Substitutions in a helical minibinder against a bacterial tautomerase domain protein

The starting design was a 74-residue minibinder that laid two helices against its target, a bacterial 4-oxalocrotonate tautomerase domain-containing protein. Every structure and binding outcome here was computed, and none was measured.

The target sequence: MPMIDVEAARGTFADPSTLAQALAEAVMTIEQVPNIPMFRKNTAAFVHTVDAVSTVDGDSNDVRVQVLTNAGALDRDKQLAVVERLTAIVADAAGDPSLAQRTWVLVTEAPEGGWGLWGHAHNQRRARLGCPRRDRTPPGRLLHGVGRRAHQEADRRRSRSLLNNPSASPPR

The starting binder: NEKVDMFREPLRAMPVLLAELARKLDRAQRSSKATQRDIDSIQSHMRTTRNHMAMFRDLLPKDEAEDAARRARQ

A model of the two together, with the target as the first chain:
Amino acid sequence: MPMIDVEAARGTFADPSTLAQALAEAVMTIEQVPNIPMFRKNTAAFVHTVDAVSTVDGDSNDVRVQVLTNAGALDRDKQLAVVERLTAIVADAAGDPSLAQRTWVLVTEAPEGGWGLWGHAHNQRRARLGCPRRDRTPPGRLLHGVGRRAHQEADRRRSRSLLNNPSASPPR
Amino acid sequence: NEKVDMFREPLRAMPVLLAELARKLDRAQRSSKATQRDIDSIQSHMRTTRNHMAMFRDLLPKDEAEDAARRARQ
């Protein structure tokens, strides 16, 4: 369920909203998850205007795209497809083919416990990886790092496109 | 309830996808035309599918587990 951030100078994109949707759609298609509301609502893109972009050689209008995923969401081939496809989308949206040579697409995974949804964090390493089921993760515990029974009202009806989760602070 | 309903759909859909991938893997392992990269890709997709299933299970509200326990006591 990736989150996508684009940073670009003012005026790079005539229609940032259409760009954001195109990026989210492309990443979800490459991810090959079922086409259901959970994945549609939790695959999102954010287009930011930045005041300055500079390389070591000075001012530029290069574009950065950051793709942040939950752990294990994209294999190597899918990561390569994301880099290629999002670069093309950015260049097309700007009407500037030269951006294919000046767009950074960076794919990273959230660290263990750093991916939150509706105020809950998932710790994939604690839940399964190489651990006996003796006493690390009790069966039936639904929510790592959060209170129990958030269902009554505290975590009701939150939009998943807004991953505002204090427990999601790094490590990196 | 709506939070519970949002998790029910992926928890129904992901096992179906996993079963389809398992059949695809079996066919690829028996095929003389399938490459190791093809097999690795299917296995990776099965792994990501299991990861999503575990994530949705962990996100299930404790209320669903408590509701089930309460119904069992009635």

Along the binder's first helix, M6, F7, P10, A13, M14 and L17 covered a nonpolar patch formed by target P34, I36, M38, F39 and W118. The second helix ran from a salt bridge between binder R37 and target D77, past target A73, F39 and M1, to the target loop carrying H120 and H122. Each trial was made on the best design so far, the incumbent, and compared with it.

The first trial was N51→S, on the second helix, where the asparagine only grazed target A71 and G72. Per the model, binding moved neither up nor down, and the starting design stayed. The serine found no lasting contact. In a shifted pose, binder T48 gained a hydrogen bond to the backbone of target G72, while binder M55 lost its packing and D58 its hydrogen bond with target H122. Those changes may have offset each other.

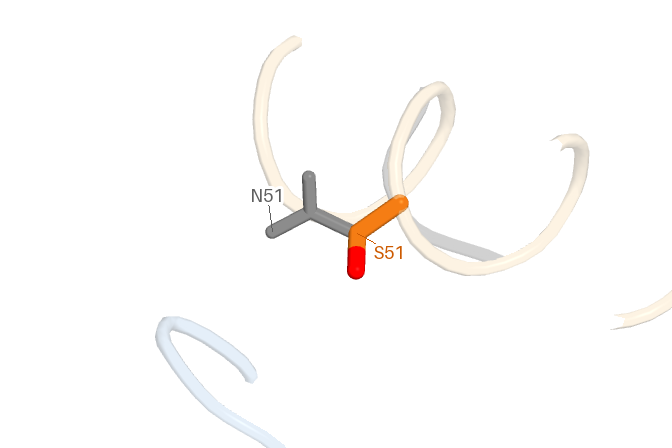
N51→S, with the old side chain gray and the new one orange; target residues, blue in the close-ups, are too distant to be drawn here. Here and below, any dashes link polar atoms that lie close in one sampled model; some don't hold up in repeat predictions, and the text doesn't count them.

Next came L17→E + A54→E. On the first helix, L17 rested against target P34, and on the second, A54 just brushed target H122. Our model suggested that the pair hindered recognition of the target, and it was dropped. The variant could not be placed reliably, so there were no new contacts to read. A charge beside the nonpolar proline ring may have been costly, but neither substitution was tested alone.

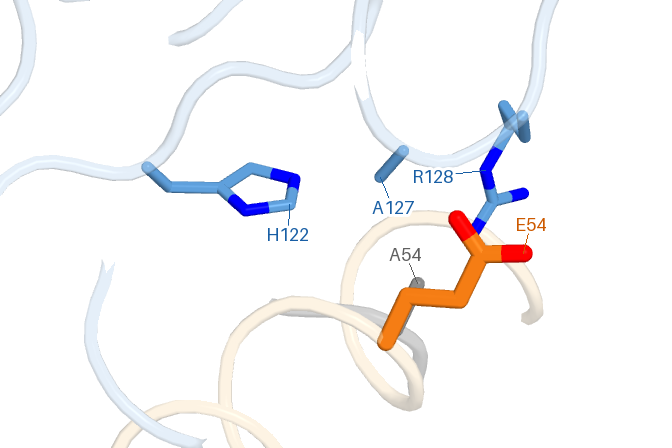
A54→E, laid onto the earlier pose, with target H122, A127 and R128.

In K3→Y + D58→L, the first-helix lysine had been hydrogen bonded to target H120, and the second-helix aspartate had both leaned on and hydrogen bonded to target H122. The predicted outcome for engagement of the target was no real change, and neither was kept. Y3 lay against target W118 and H120, and L58 against H122. Elsewhere, binder H52 and L59 gained contacts while F7 and M55 lost some. Hydrogen bonds seemed to have been traded for packing of similar worth.

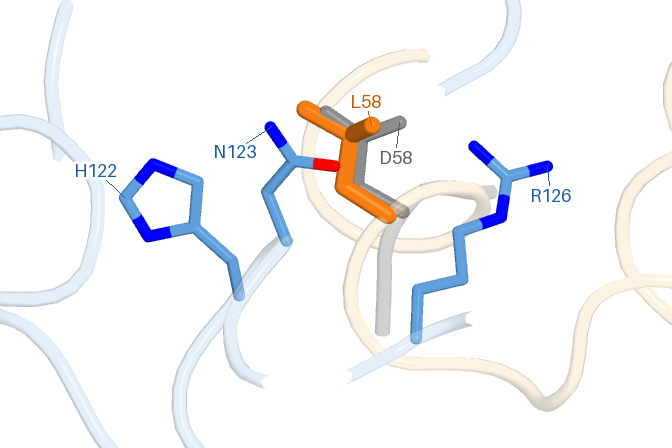
D58→L, with target H122, N123 and R126.

A65→L enlarged a second-helix residue that had no regular partner on the target. This variant was predicted to bind about as tightly as the incumbent, so the alanine remained. Its pose was uncertain, and contacts could not explain the result.

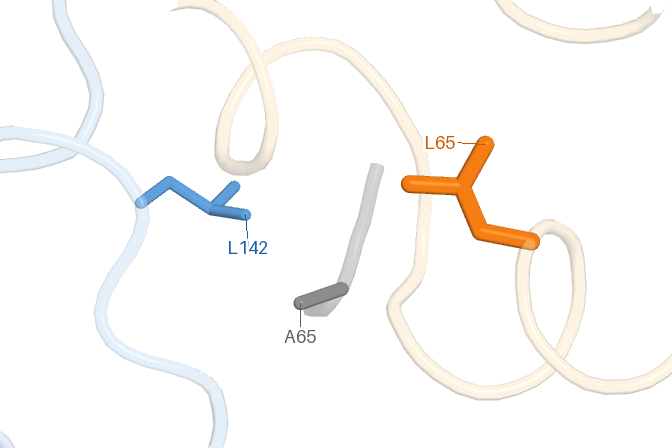
A65→L, laid onto the earlier pose, with target L142.

F7→T replaced a first-helix ring that sat against target M38 and W118. The binder carrying it outperformed the incumbent in predicted binding and took its place. The threonine only skimmed those same residues. As the pose adjusted, binder M6 reached target P37 and binder L59 reached target W118, while binder A13 and M55 lost some packing and S44 lost its hydrogen bond to target D75. Perhaps the bulky ring had kept its neighbors from settling against the target.

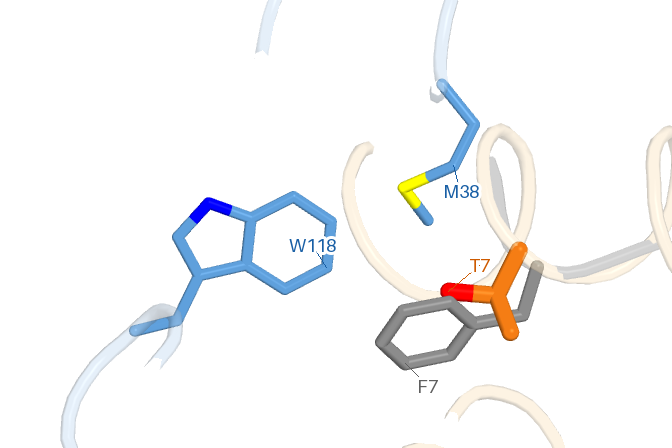
F7→T, with target M38 and W118.

With T7 in place, P10→A changed a first-helix proline that touched target I36 and M38. The prediction: a far better binder, and the new incumbent. The alanine kept only the M38 contact, binder M55 returned to target M1, and binder M6 lost a contact with target M38. That hardly accounted for so large a gain. A likelier reason lay in the backbone, since proline lacks the amide hydrogen that helical bonding needs, whereas alanine readily forms a regular helix.

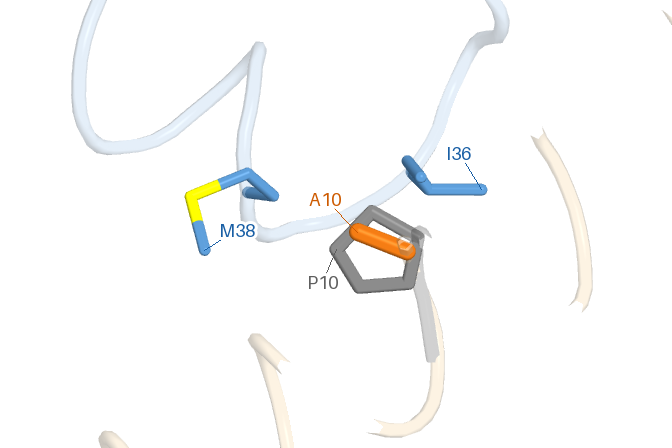
P10→A, with target I36 and M38.

One turn along that helix, M14→W altered a residue nestled against target P34 and F39. Per the model, binding moved sharply downward, and the methionine stayed. The tryptophan still met F39 but no longer P34, and the binder adopted a different pose. Its rigid double ring was probably too large for a space that a flexible chain had fitted.

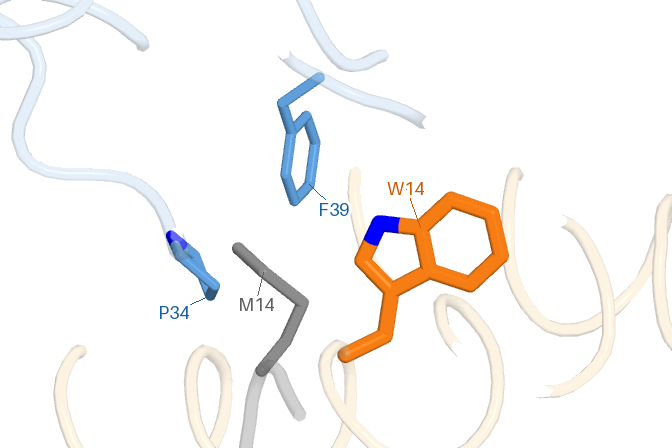
M14→W, with target P34 and F39.

M14→L + H52→Y changed that same methionine, beside target P34 and F39, together with a second-helix histidine that also touched F39. Our model suggested that the pair enhanced recognition, and both were carried forward. L14 preserved the methionine's contacts. Y52 fitted against target M1, E31, V33, F39 and N70, and hydrogen bonded to E31, N70 and the backbone of M1. Binder A13 regained target P34, while binder M55 slipped off target M1. A longer aromatic side chain tipped with a hydroxyl plausibly suited this partly polar pocket, though the gain could not be assigned to either substitution alone.

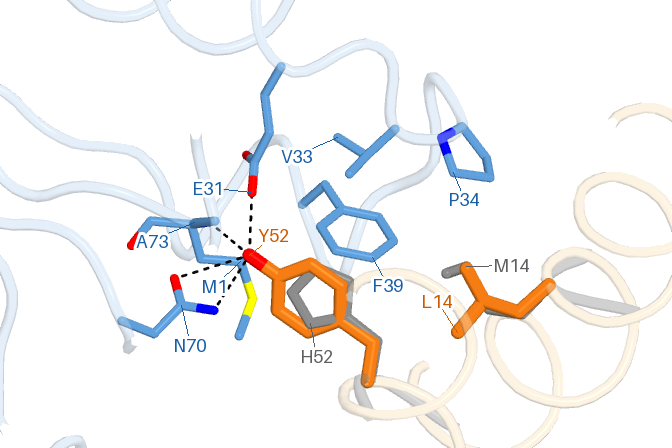
M14→L + H52→Y, with target M1, E31, V33, P34, F39, N70 and A73.

A69→L lay near the end of the second helix, where the alanine made no persistent target contact. Its computed effect on engagement was negligible, and the incumbent stood. The leucine likewise found no partner, which probably left its added bulk unused. A hydrogen bond from binder S41 to target D75 disappeared without evident cost.

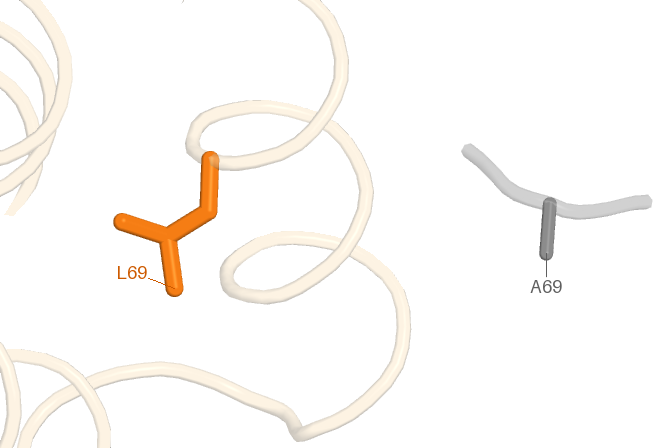
A69→L, with no target residue near enough to draw.

At the start of the first helix, V4→I lengthened another side chain with no consistent hold on the target. The variant was expected to bind about as tightly as the incumbent and was set aside. The isoleucine also stayed out of the interface, so its extra carbon presumably had nothing to cover.

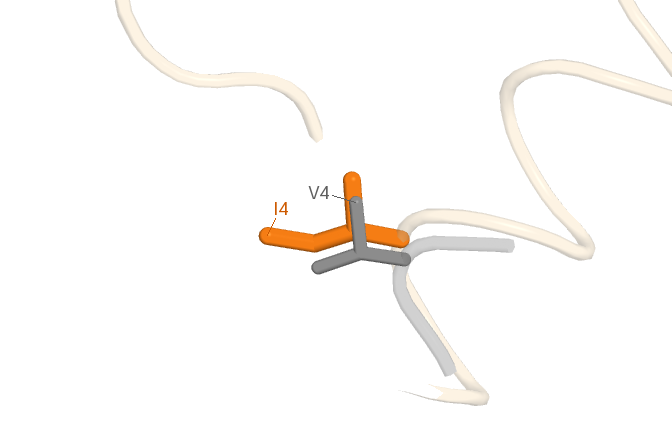
V4→I, with no target residue within drawing range.

D63→V replaced a second-helix aspartate that had no stable contact with the target. This binder surpassed the incumbent in modelled binding and succeeded it. The valine settled against target W118. Nearby, binder K62 came to rest on target H120 and binder E66 hydrogen bonded to it, while binder D58 lost its hydrogen bond to target H122. Exchanging a well-solvated charge for a nonpolar group likely helped this stretch of helix lie against the tryptophan's loop.

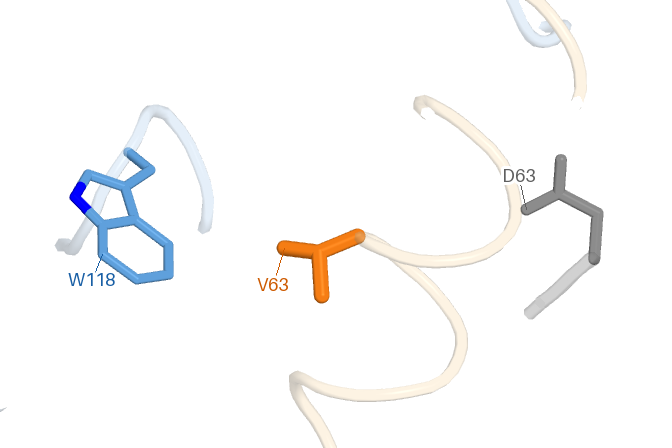
D63→V, with target W118.

M55→Q followed, at a second-helix methionine that by then touched target M1, W115 and H122. The prediction: essentially no change in binding, so M55 was retained. The glutamine held only H122, but binder D58 recovered both packing and a hydrogen bond with that histidine, possibly making up for the lost nonpolar contact.

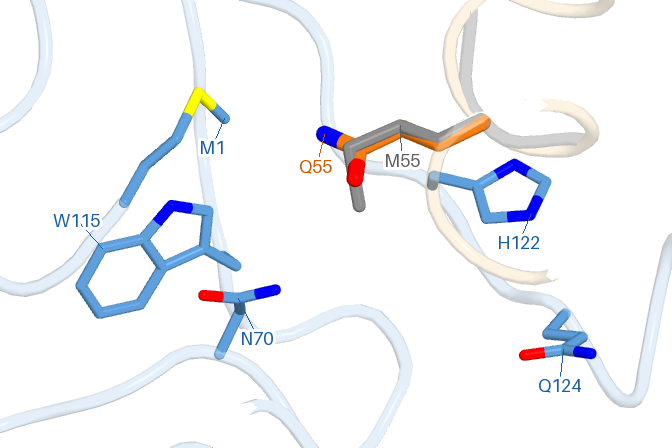
M55→Q, with target M1, N70, W115, H122 and Q124.

R70→I removed a charge near the binder's C-terminus, where the arginine had no fixed target partner. Per the model, binding stayed about level, and the substitution was not adopted. The isoleucine did not engage the target either, suggesting that the position lay beyond the working interface.

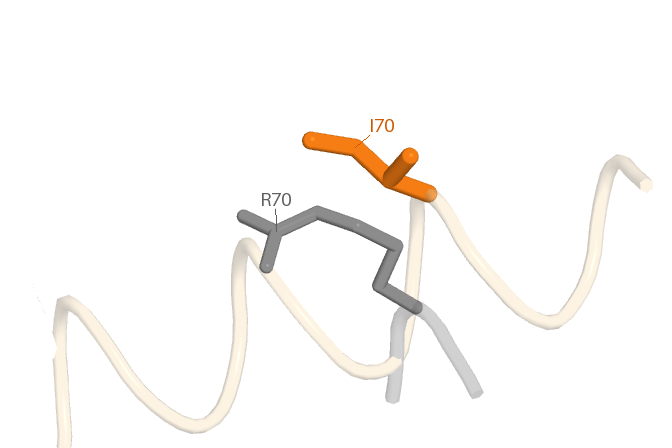
R70→I, with no target residue close enough to appear.

Next door, A69→W put a large aromatic ring in place of the alanine, which still lacked any lasting target contact. Our model suggested that recognition was little affected, and the incumbent was unchanged. Like leucine before it, tryptophan formed no dependable contact, so size alone apparently offered nothing here.

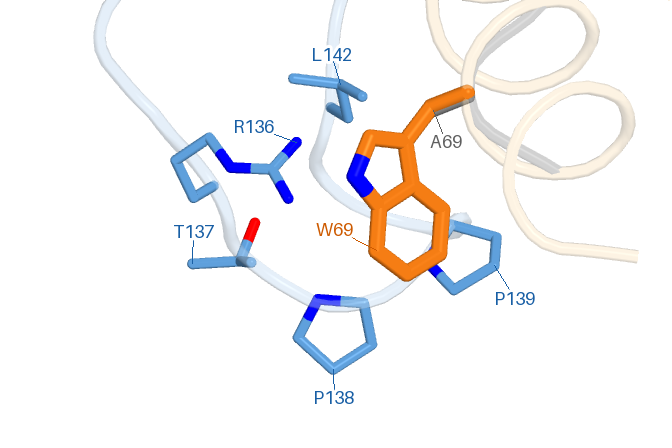
A69→W, with target R136, T137, P138, P139 and L142.

D58→T changed a second-helix aspartate that, in the incumbent, no longer held on to the target. The predicted outcome for engagement was much the same as before, and D58 stayed. The threonine made no regular contact either, consistent with a tolerant position at the edge of the interface.

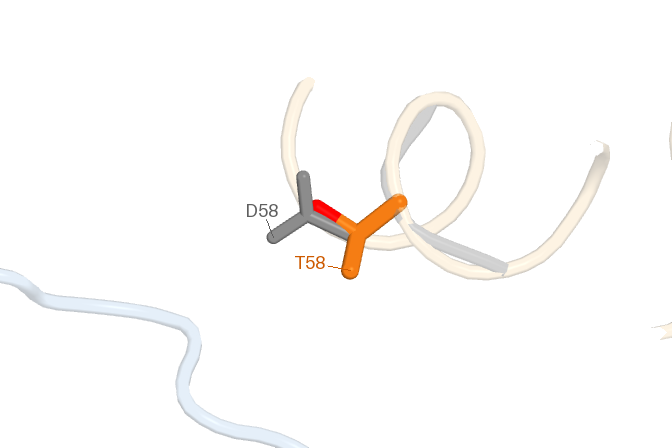
D58→T, with no target residue near enough to be shown.

The best design overall carried F7→T + P10→A + M14→L + H52→Y + D63→V. Its predicted binding was far better than that of the starting design, and its interface was modelled with confidence.

Its sequence: NEKVDMTREALRALPVLLAELARKLDRAQRSSKATQRDIDSIQSHMRTTRNYMAMFRDLLPKVEAEDAARRARQ

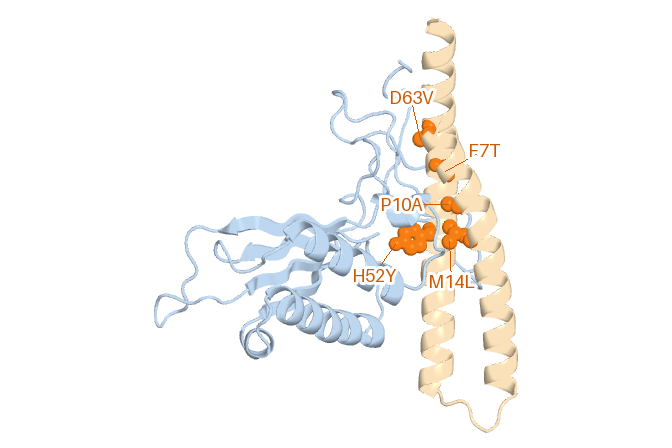
The whole final complex, with the target pale blue, the binder pale orange and the side chains that differ from the start as orange spheres.

Taken together, the predictions favored a first helix of modest side chains along the target's nonpolar patch. That meant threonine over phenylalanine at binder position 7, alanine over proline at 10 against target M38, and an aliphatic chain such as leucine at 14 against target P34 and F39. Binder A13 and L17 also covered P34, while binder M6 reached from target P37 and M38 to W118.

On the second helix, they favored tyrosine at 52, tested only alongside L14, for its mix of packing and hydrogen bonds, and a small nonpolar residue at 63 against target W118. Binder F56 and L59, never varied, supplied further packing, and salt bridges from binder E2 to target K41 and binder R37 to target D77 flanked the site. The substitutions tried at binder positions 3, 4, 51, 55, 58, 65, 69 and 70 made little predicted difference. The choices to avoid, by these predictions, were proline at 10, tryptophan at 14, aspartate at 63, and the pairing of glutamates at 17 and 54.